User: A lone phenylalanine sits in a loop between helix and strand at a site on quinol monooxygenase, the target of this nanobody.

Target: MSDSKLYVIARVIASIDRIEETRELMVSLLEPTRRENGCIRYDLFQNRENPAEFTFIEEWQDQASLDAHLASPHIRDAIAKLPSLFVSGPVITLYDPVS

Starting binder: QVQLQESGGGLVAAGGSLRLSCAASGNTSGIILDGWYRQAPGKERELVASITSSGSTIYADSVKGRFTISRDNAKNTVYLAMASLKPEDTAVYYCAAFVLRRSPSGGRVIVAYYYWGQGTQVTVSS

Reply: The structures and changes in binding described here are all computed, not measured. Each variant is compared with the parent sequence, the best design so far.

User: In the binder's CDR3, Val109 grazes the target's strand, while Tyr114 lies against the target's Ile79, Pro83 and Phe86 and hydrogen-bonds to Ile79's backbone. Is binding preserved with methionine in place of Val109 and valine in place of Tyr114?

Reply: No, predicted binding is reduced, and no reliable pose emerges. Valine probably cannot replace the ring and hydroxyl, though either swap could contribute.

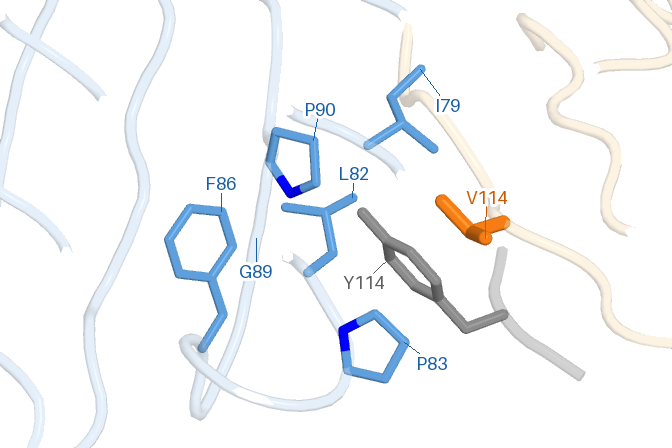
Valine (orange) in place of Tyr114 (gray), with the target's Ile79, Pro83 and Phe86 (blue). Dashes in these pictures mark polar contacts in a single prediction; the description keeps to bonds found in a majority of the models.

User: The binder's Arg108 pairs backbones with the target's Leu94 and forms a salt bridge with its Asp96. Is leucine in place of Arg108, with histidine in place of Tyr114, beneficial?

Reply: No, it is predicted to be detrimental. The binder's placement becomes uncertain, perhaps because histidine is shorter and more polar than tyrosine.

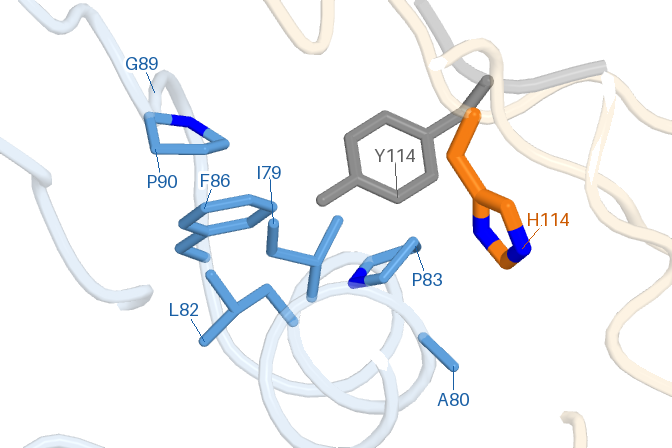
Histidine in place of Tyr114, overlaid on the parent's pose near the target's Ile79 and Pro83.

User: Evaluate serine in place of Arg108 and isoleucine in place of Val109, both along the target's strand.

Reply: Predicted affinity shows no discernible change, so the parent sequence stays. Serine loses the salt bridge but keeps the backbone bond, and isoleucine still only grazes the strand. The salt bridge looks dispensable.

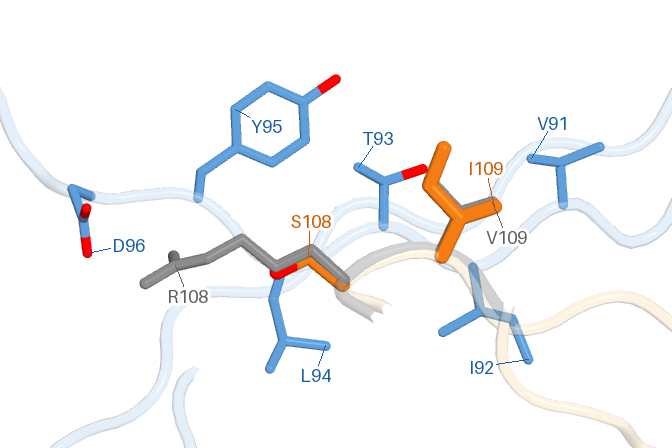
Serine in place of Arg108 and isoleucine in place of Val109, beside the target's Val91 through Asp96.

User: The binder's Ile110 rests on the target's Ile92 and pairs with its backbone. Would leucine in place of Ile110, with glycine in place of Tyr114, bind less well?

Reply: Yes, less well by prediction, with no dependable pose. Losing the whole aromatic side chain is a likely cause, though leucine's share is unknown.

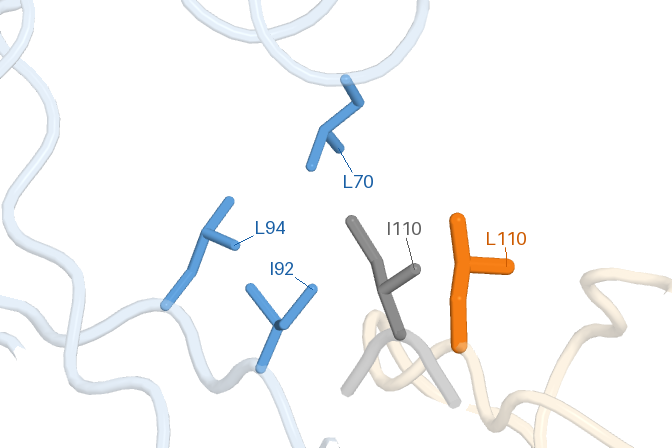
Leucine in place of Ile110, overlaid on the parent's pose near the target's Leu70, Ile92 and Leu94.

User: In CDR2, Ser53's backbone hydrogen-bonds to the target's Asp77. Would you keep glycine in place of Ser53 with histidine in place of Tyr114?

Reply: Drop it; predicted binding suffers and the pose is unresolved. Every weakened variant so far lacks Tyr114, which implicates that loss without isolating it.

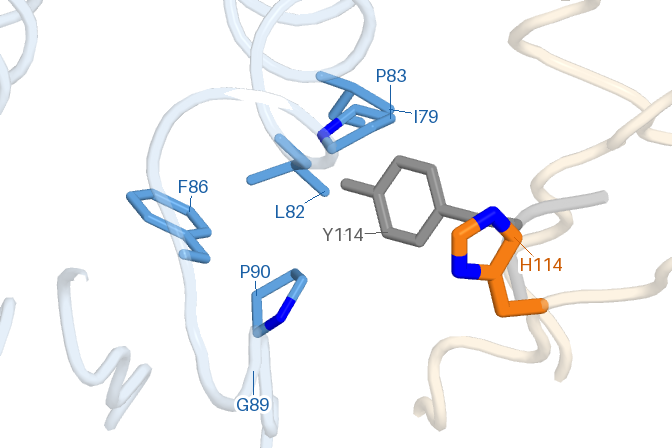
Histidine in place of Tyr114, near the target's Ile79, Pro83 and Phe86.

User: In CDR1, Ile32 leans on the target's Arg76. Would tyrosine in place of Ile32 bind better or worse?

Reply: Far better in the prediction, and this becomes the parent sequence. Tyrosine keeps that contact, reaches the target's Ala80 and hydrogen-bonds to its Asp77. The ring plausibly covers more of the helix while offering a polar partner to the carboxylate.

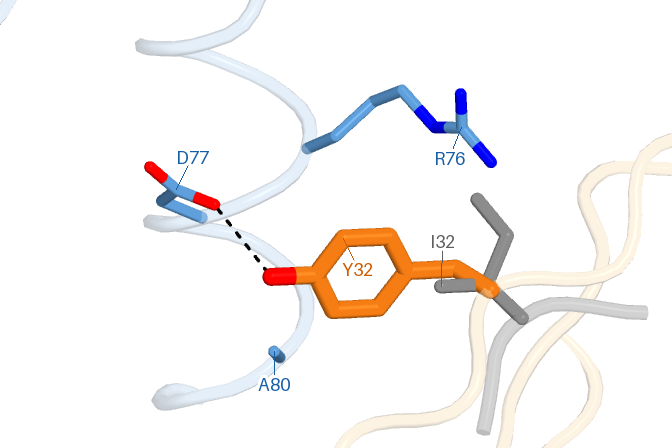
Tyrosine in place of Ile32, with the target's Arg76, Asp77 and Ala80.

User: The binder's neighbouring Gly30 and Ile31 only brush the target's Arg76. Is binding preserved with phenylalanine in place of Gly30 and leucine in place of Ile31?

Reply: No, predicted binding is greatly reduced. The pose changes, and neither new residue holds a lasting contact. The loop may need glycine's flexibility or small size.

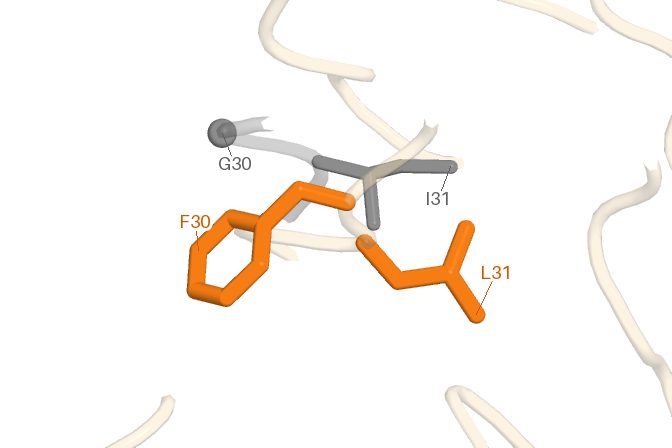
Phenylalanine in place of Gly30 and leucine in place of Ile31, with the parent overlaid on the new pose.

User: In CDR3, Arg102 skims the target's Gln63 and Leu94, while Arg108 contacts its Leu94 and Asp96. Is lysine in place of both arginines beneficial?

Reply: No, it is computed to be highly detrimental, leaving no trustworthy pose despite the conserved charge. Since position 108 tolerates serine, suspicion falls on losing Arg102, but its faint contacts don't explain the drop.

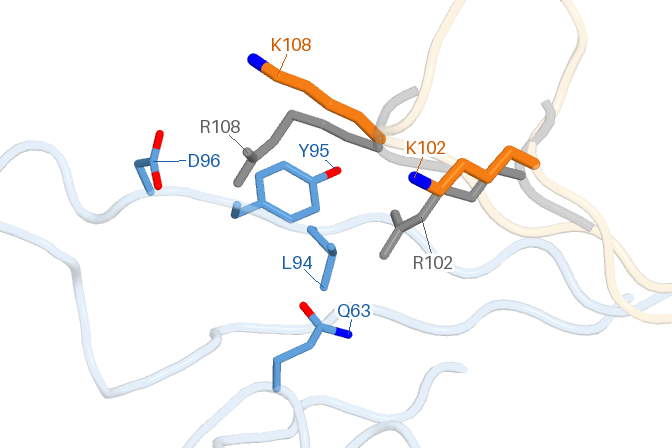
Lysine in place of Arg102 and Arg108, near the target's Gln63, Leu94 and Asp96.

User: CDR3's Phe98 covers the target's Arg76, Ile79 and Ala80, and Leu100 meets the target's Leu70 and Ile79. Evaluate tyrosine in place of Phe98 with glycine in place of Leu100.

Reply: Predicted affinity decreases sharply, and placement is unreliable. Glycine removes hydrophobic packing and tyrosine may bury an unpaired hydroxyl; either could be responsible.

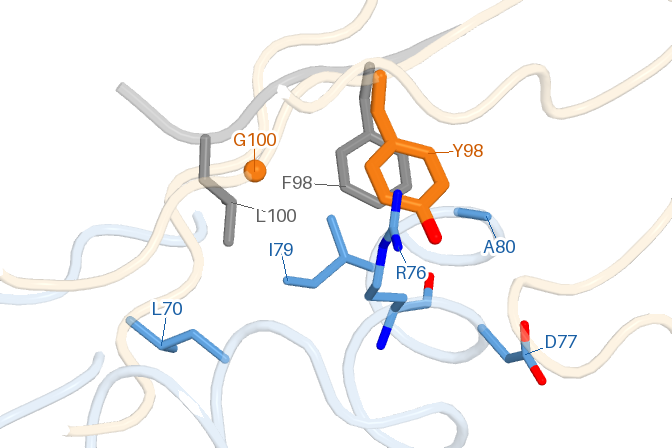
Tyrosine in place of Phe98 and glycine in place of Leu100, overlaid on the parent's pose near the target's Leu70, Arg76 and Ile79.

User: Would arginine in place of Tyr114 alone, at its contact with the target's Ile79, Pro83 and Phe86, bind less well?

Reply: Yes, far less well by prediction, with no settled pose. This isolates position 114, where a flexible, charged chain apparently suits the nonpolar patch poorly.

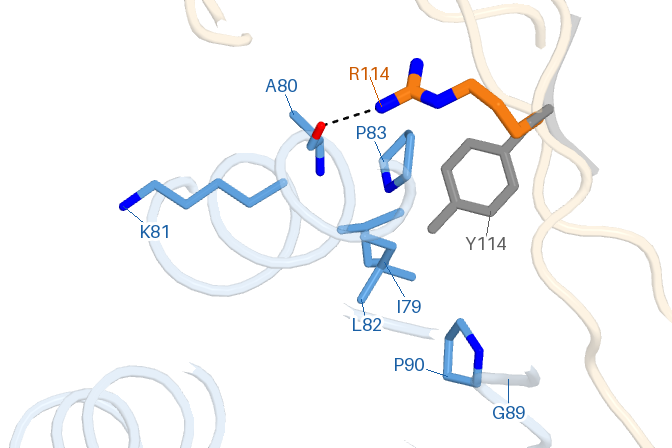
Arginine in place of Tyr114, near the target's Ile79, Pro83 and Pro90.

User: Would you keep proline in place of Tyr114, against that same patch?

Reply: Drop it; predicted binding suffers badly, and no convincing complex forms. Being nonpolar seems insufficient: proline lacks tyrosine's reach and hydroxyl, and may distort the backbone.

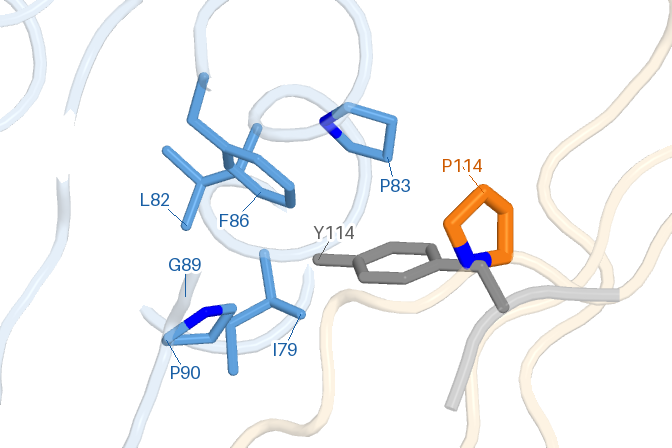
Proline in place of Tyr114, overlaid on the parent's pose near the target's Ile79, Pro83 and Phe86.

User: CDR2's Ser54 has no regular contact, whereas Arg108 engages the target's Leu94 and Asp96. Would aspartate in place of Ser54, with serine in place of Arg108, bind better or worse?

Reply: Better, as modelled, and both swaps enter the parent sequence. Ser108 keeps only the backbone bond, and Asp54 finds no steady partner. Elsewhere, the binder's Gly30 gains a backbone bond to the target's Arg76, and Tyr32 settles against the target's Asp77. CDR1 may seat better, but neither swap can take sole credit.

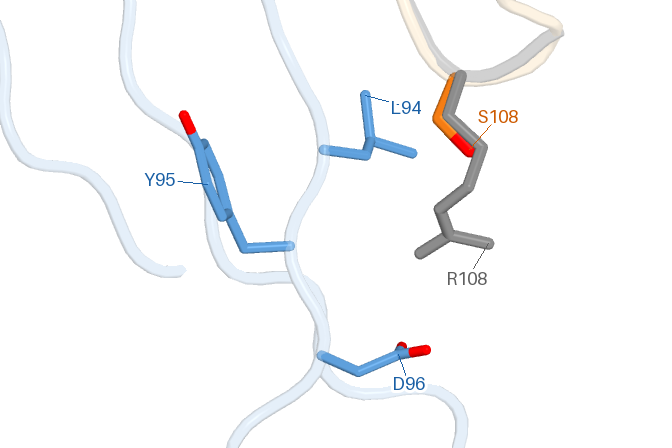
Serine in place of Arg108, beside the target's Leu94, Tyr95 and Asp96.

User: CDR2's Ser56 has no stable contact, and CDR3's Ala112 sits on the target's Pro90. Is binding preserved with glycine in place of Ser56 and isoleucine in place of Ala112?

Reply: No, predicted binding falls steeply. Isoleucine additionally reaches the target's Ile79, but the binder loses Tyr32's packing on the target's Asp77 and Ala80, and Val109's on its Thr93. Extra bulk may wedge the surfaces apart.

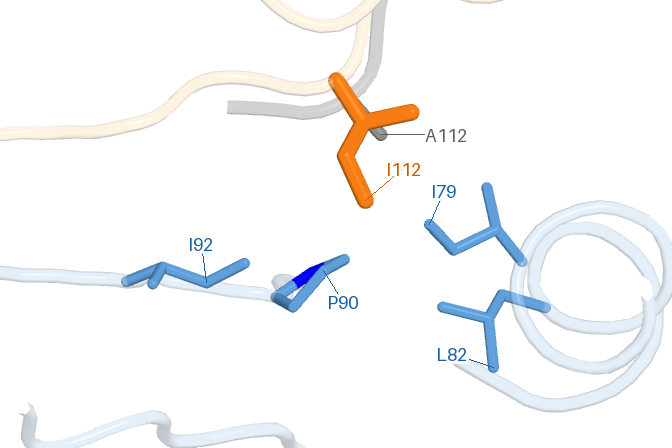
Isoleucine in place of Ala112, near the target's Ile79, Pro90 and Ile92.

User: The binder's Leu100 touches the target's Leu70 and Ile79, and Val109 now rests on the target's Thr93. Is methionine in place of Leu100, with threonine in place of Val109, beneficial?

Reply: No, it is predicted to be detrimental. Threonine hydrogen-bonds to Thr93, but methionine loses Leu70. The binder's Val111 gains packing on the target's Val91, while Ile110 loses its packing on the target's Ile92. Methionine's poorer fit is a plausible, unproven cause.

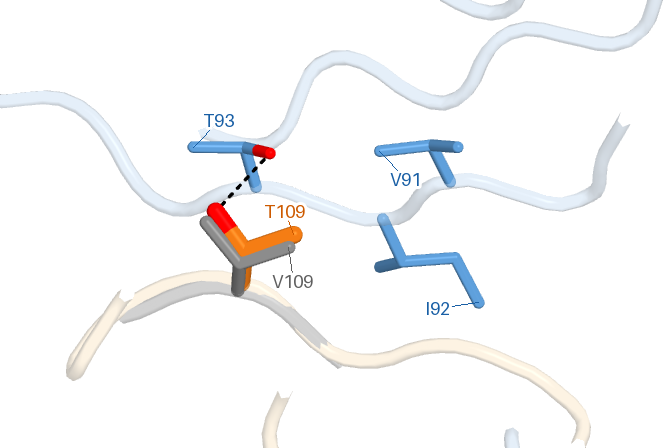
Threonine in place of Val109, beside the target's Val91, Ile92 and Thr93.

User: Evaluate threonine in place of Val109 with isoleucine in place of Ala112, at the contacts with the target's Thr93 and Pro90.

Reply: Computed affinity decreases greatly. Isoleucine again reaches the target's Ile79, and Ile110 picks up the target's Leu94, but threonine merely brushes the strand. In CDR1, Ile31 loses its backbone bond to the target's Arg76, and Tyr32 loses the same packing as before. That repetition suggests crowding at position 112.

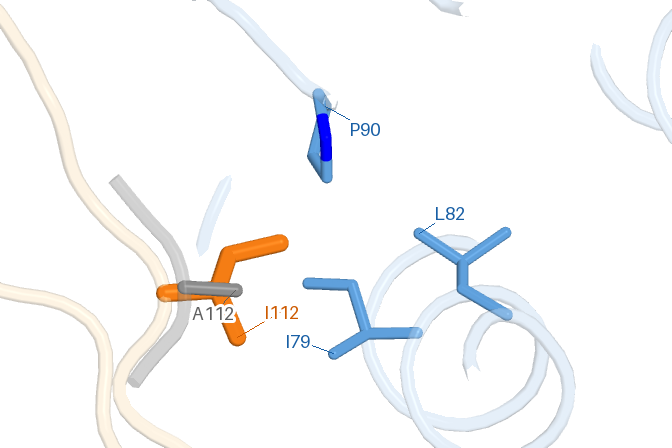
Isoleucine in place of Ala112, near the target's Ile79, Leu82 and Pro90.

User: The binder's Ser53 now touches the target's Pro73 and bonds to its Asp77 through backbone and side chain; Leu100 still meets its Leu70 and Ile79. Would glycine in place of Ser53, with lysine in place of Leu100, bind less well?

Reply: Yes, much weaker binding is expected, with no credible pose. Removing a bonding hydroxyl and putting charge against hydrophobic residues could both hurt.

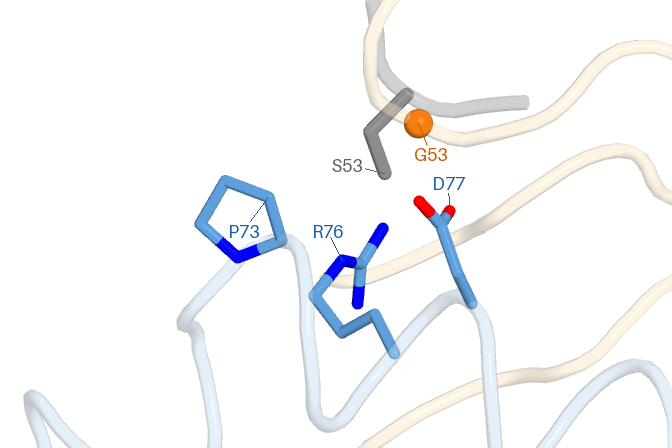
Glycine in place of Ser53, overlaid on the parent's pose near the target's Pro73, Arg76 and Asp77.

User: Would you keep aspartate in place of Gly30 and lysine in place of Ser53, where the binder bonds to the target's Arg76 and Asp77?

Reply: Drop it; predicted binding suffers severely, and the pose is in doubt. The charges look complementary, but these positions may lack room for larger residues.

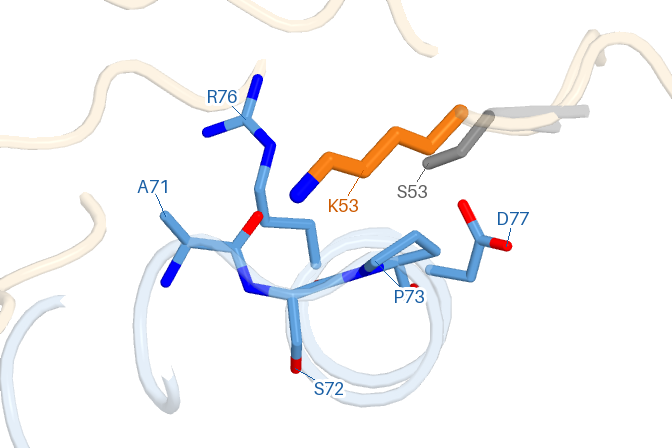
Lysine in place of Ser53, near the target's Pro73, Arg76 and Asp77.

User: In CDR3, Val109 contacts the target's Thr93, while Tyr113 has no consistent partner. Would threonine in place of Val109, with aspartate in place of Tyr113, bind better or worse?

Reply: Better by prediction, so both swaps are kept. Threonine hydrogen-bonds to Thr93, while aspartate makes no steady contact. Framework residues Tyr37, Glu44 and Trp116 gain packing on the target's Ser84, Phe86 and Pro83 respectively, though Ile110 loses its packing on the target's Ile92. Threonine also appears in weakened variants, so any benefit from it probably depends on the accompanying swap.

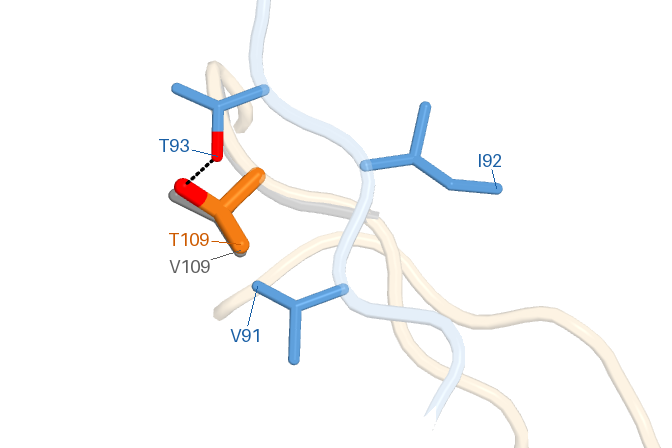
Threonine in place of Val109, with the target's Val91, Ile92 and Thr93.

User: Which design is best overall, and what does this target want?

Reply: The best carries Tyr32, Asp54, Ser108, Thr109 and Asp113, and is predicted to bind far better than the start, with a confidently modelled interface.

Its sequence: QVQLQESGGGLVAAGGSLRLSCAASGNTSGIYLDGWYRQAPGKERELVASITSDGSTIYADSVKGRFTISRDNAKNTVYLAMASLKPEDTAVYYCAAFVLRRSPSGGSTIVADYYWGQGTQVTVSS

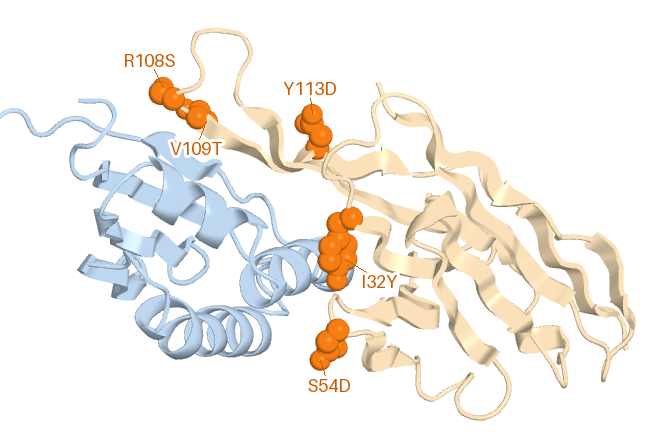
The whole complex, with the target pale blue, the binder pale orange and the changed side chains as orange spheres.

The predictions favor aromatic side chains against the target's helical face from Arg76 to Pro83: the binder's Tyr32 and Tyr114, each combining packing with a hydrogen bond, and Phe98 between them. Single swaps support the two tyrosines; the rest is inferred from pairs and contacts.

On the binder, they also favor hydrophobic leucine at 100 and small residues at Gly30, Ser53 and Ala112. Positions 108 and 110 hold the target's strand through backbone bonds, with no apparent need for a salt bridge, while threonine at 109 can add a side-chain bond. Aspartates at 54 and 113 accompany gains without steady contacts of their own. The predictions argue against replacing Tyr114, adding bulk at 30 or 112, putting charge at 53 or 100, or assuming that lysine can stand in for CDR3's arginines.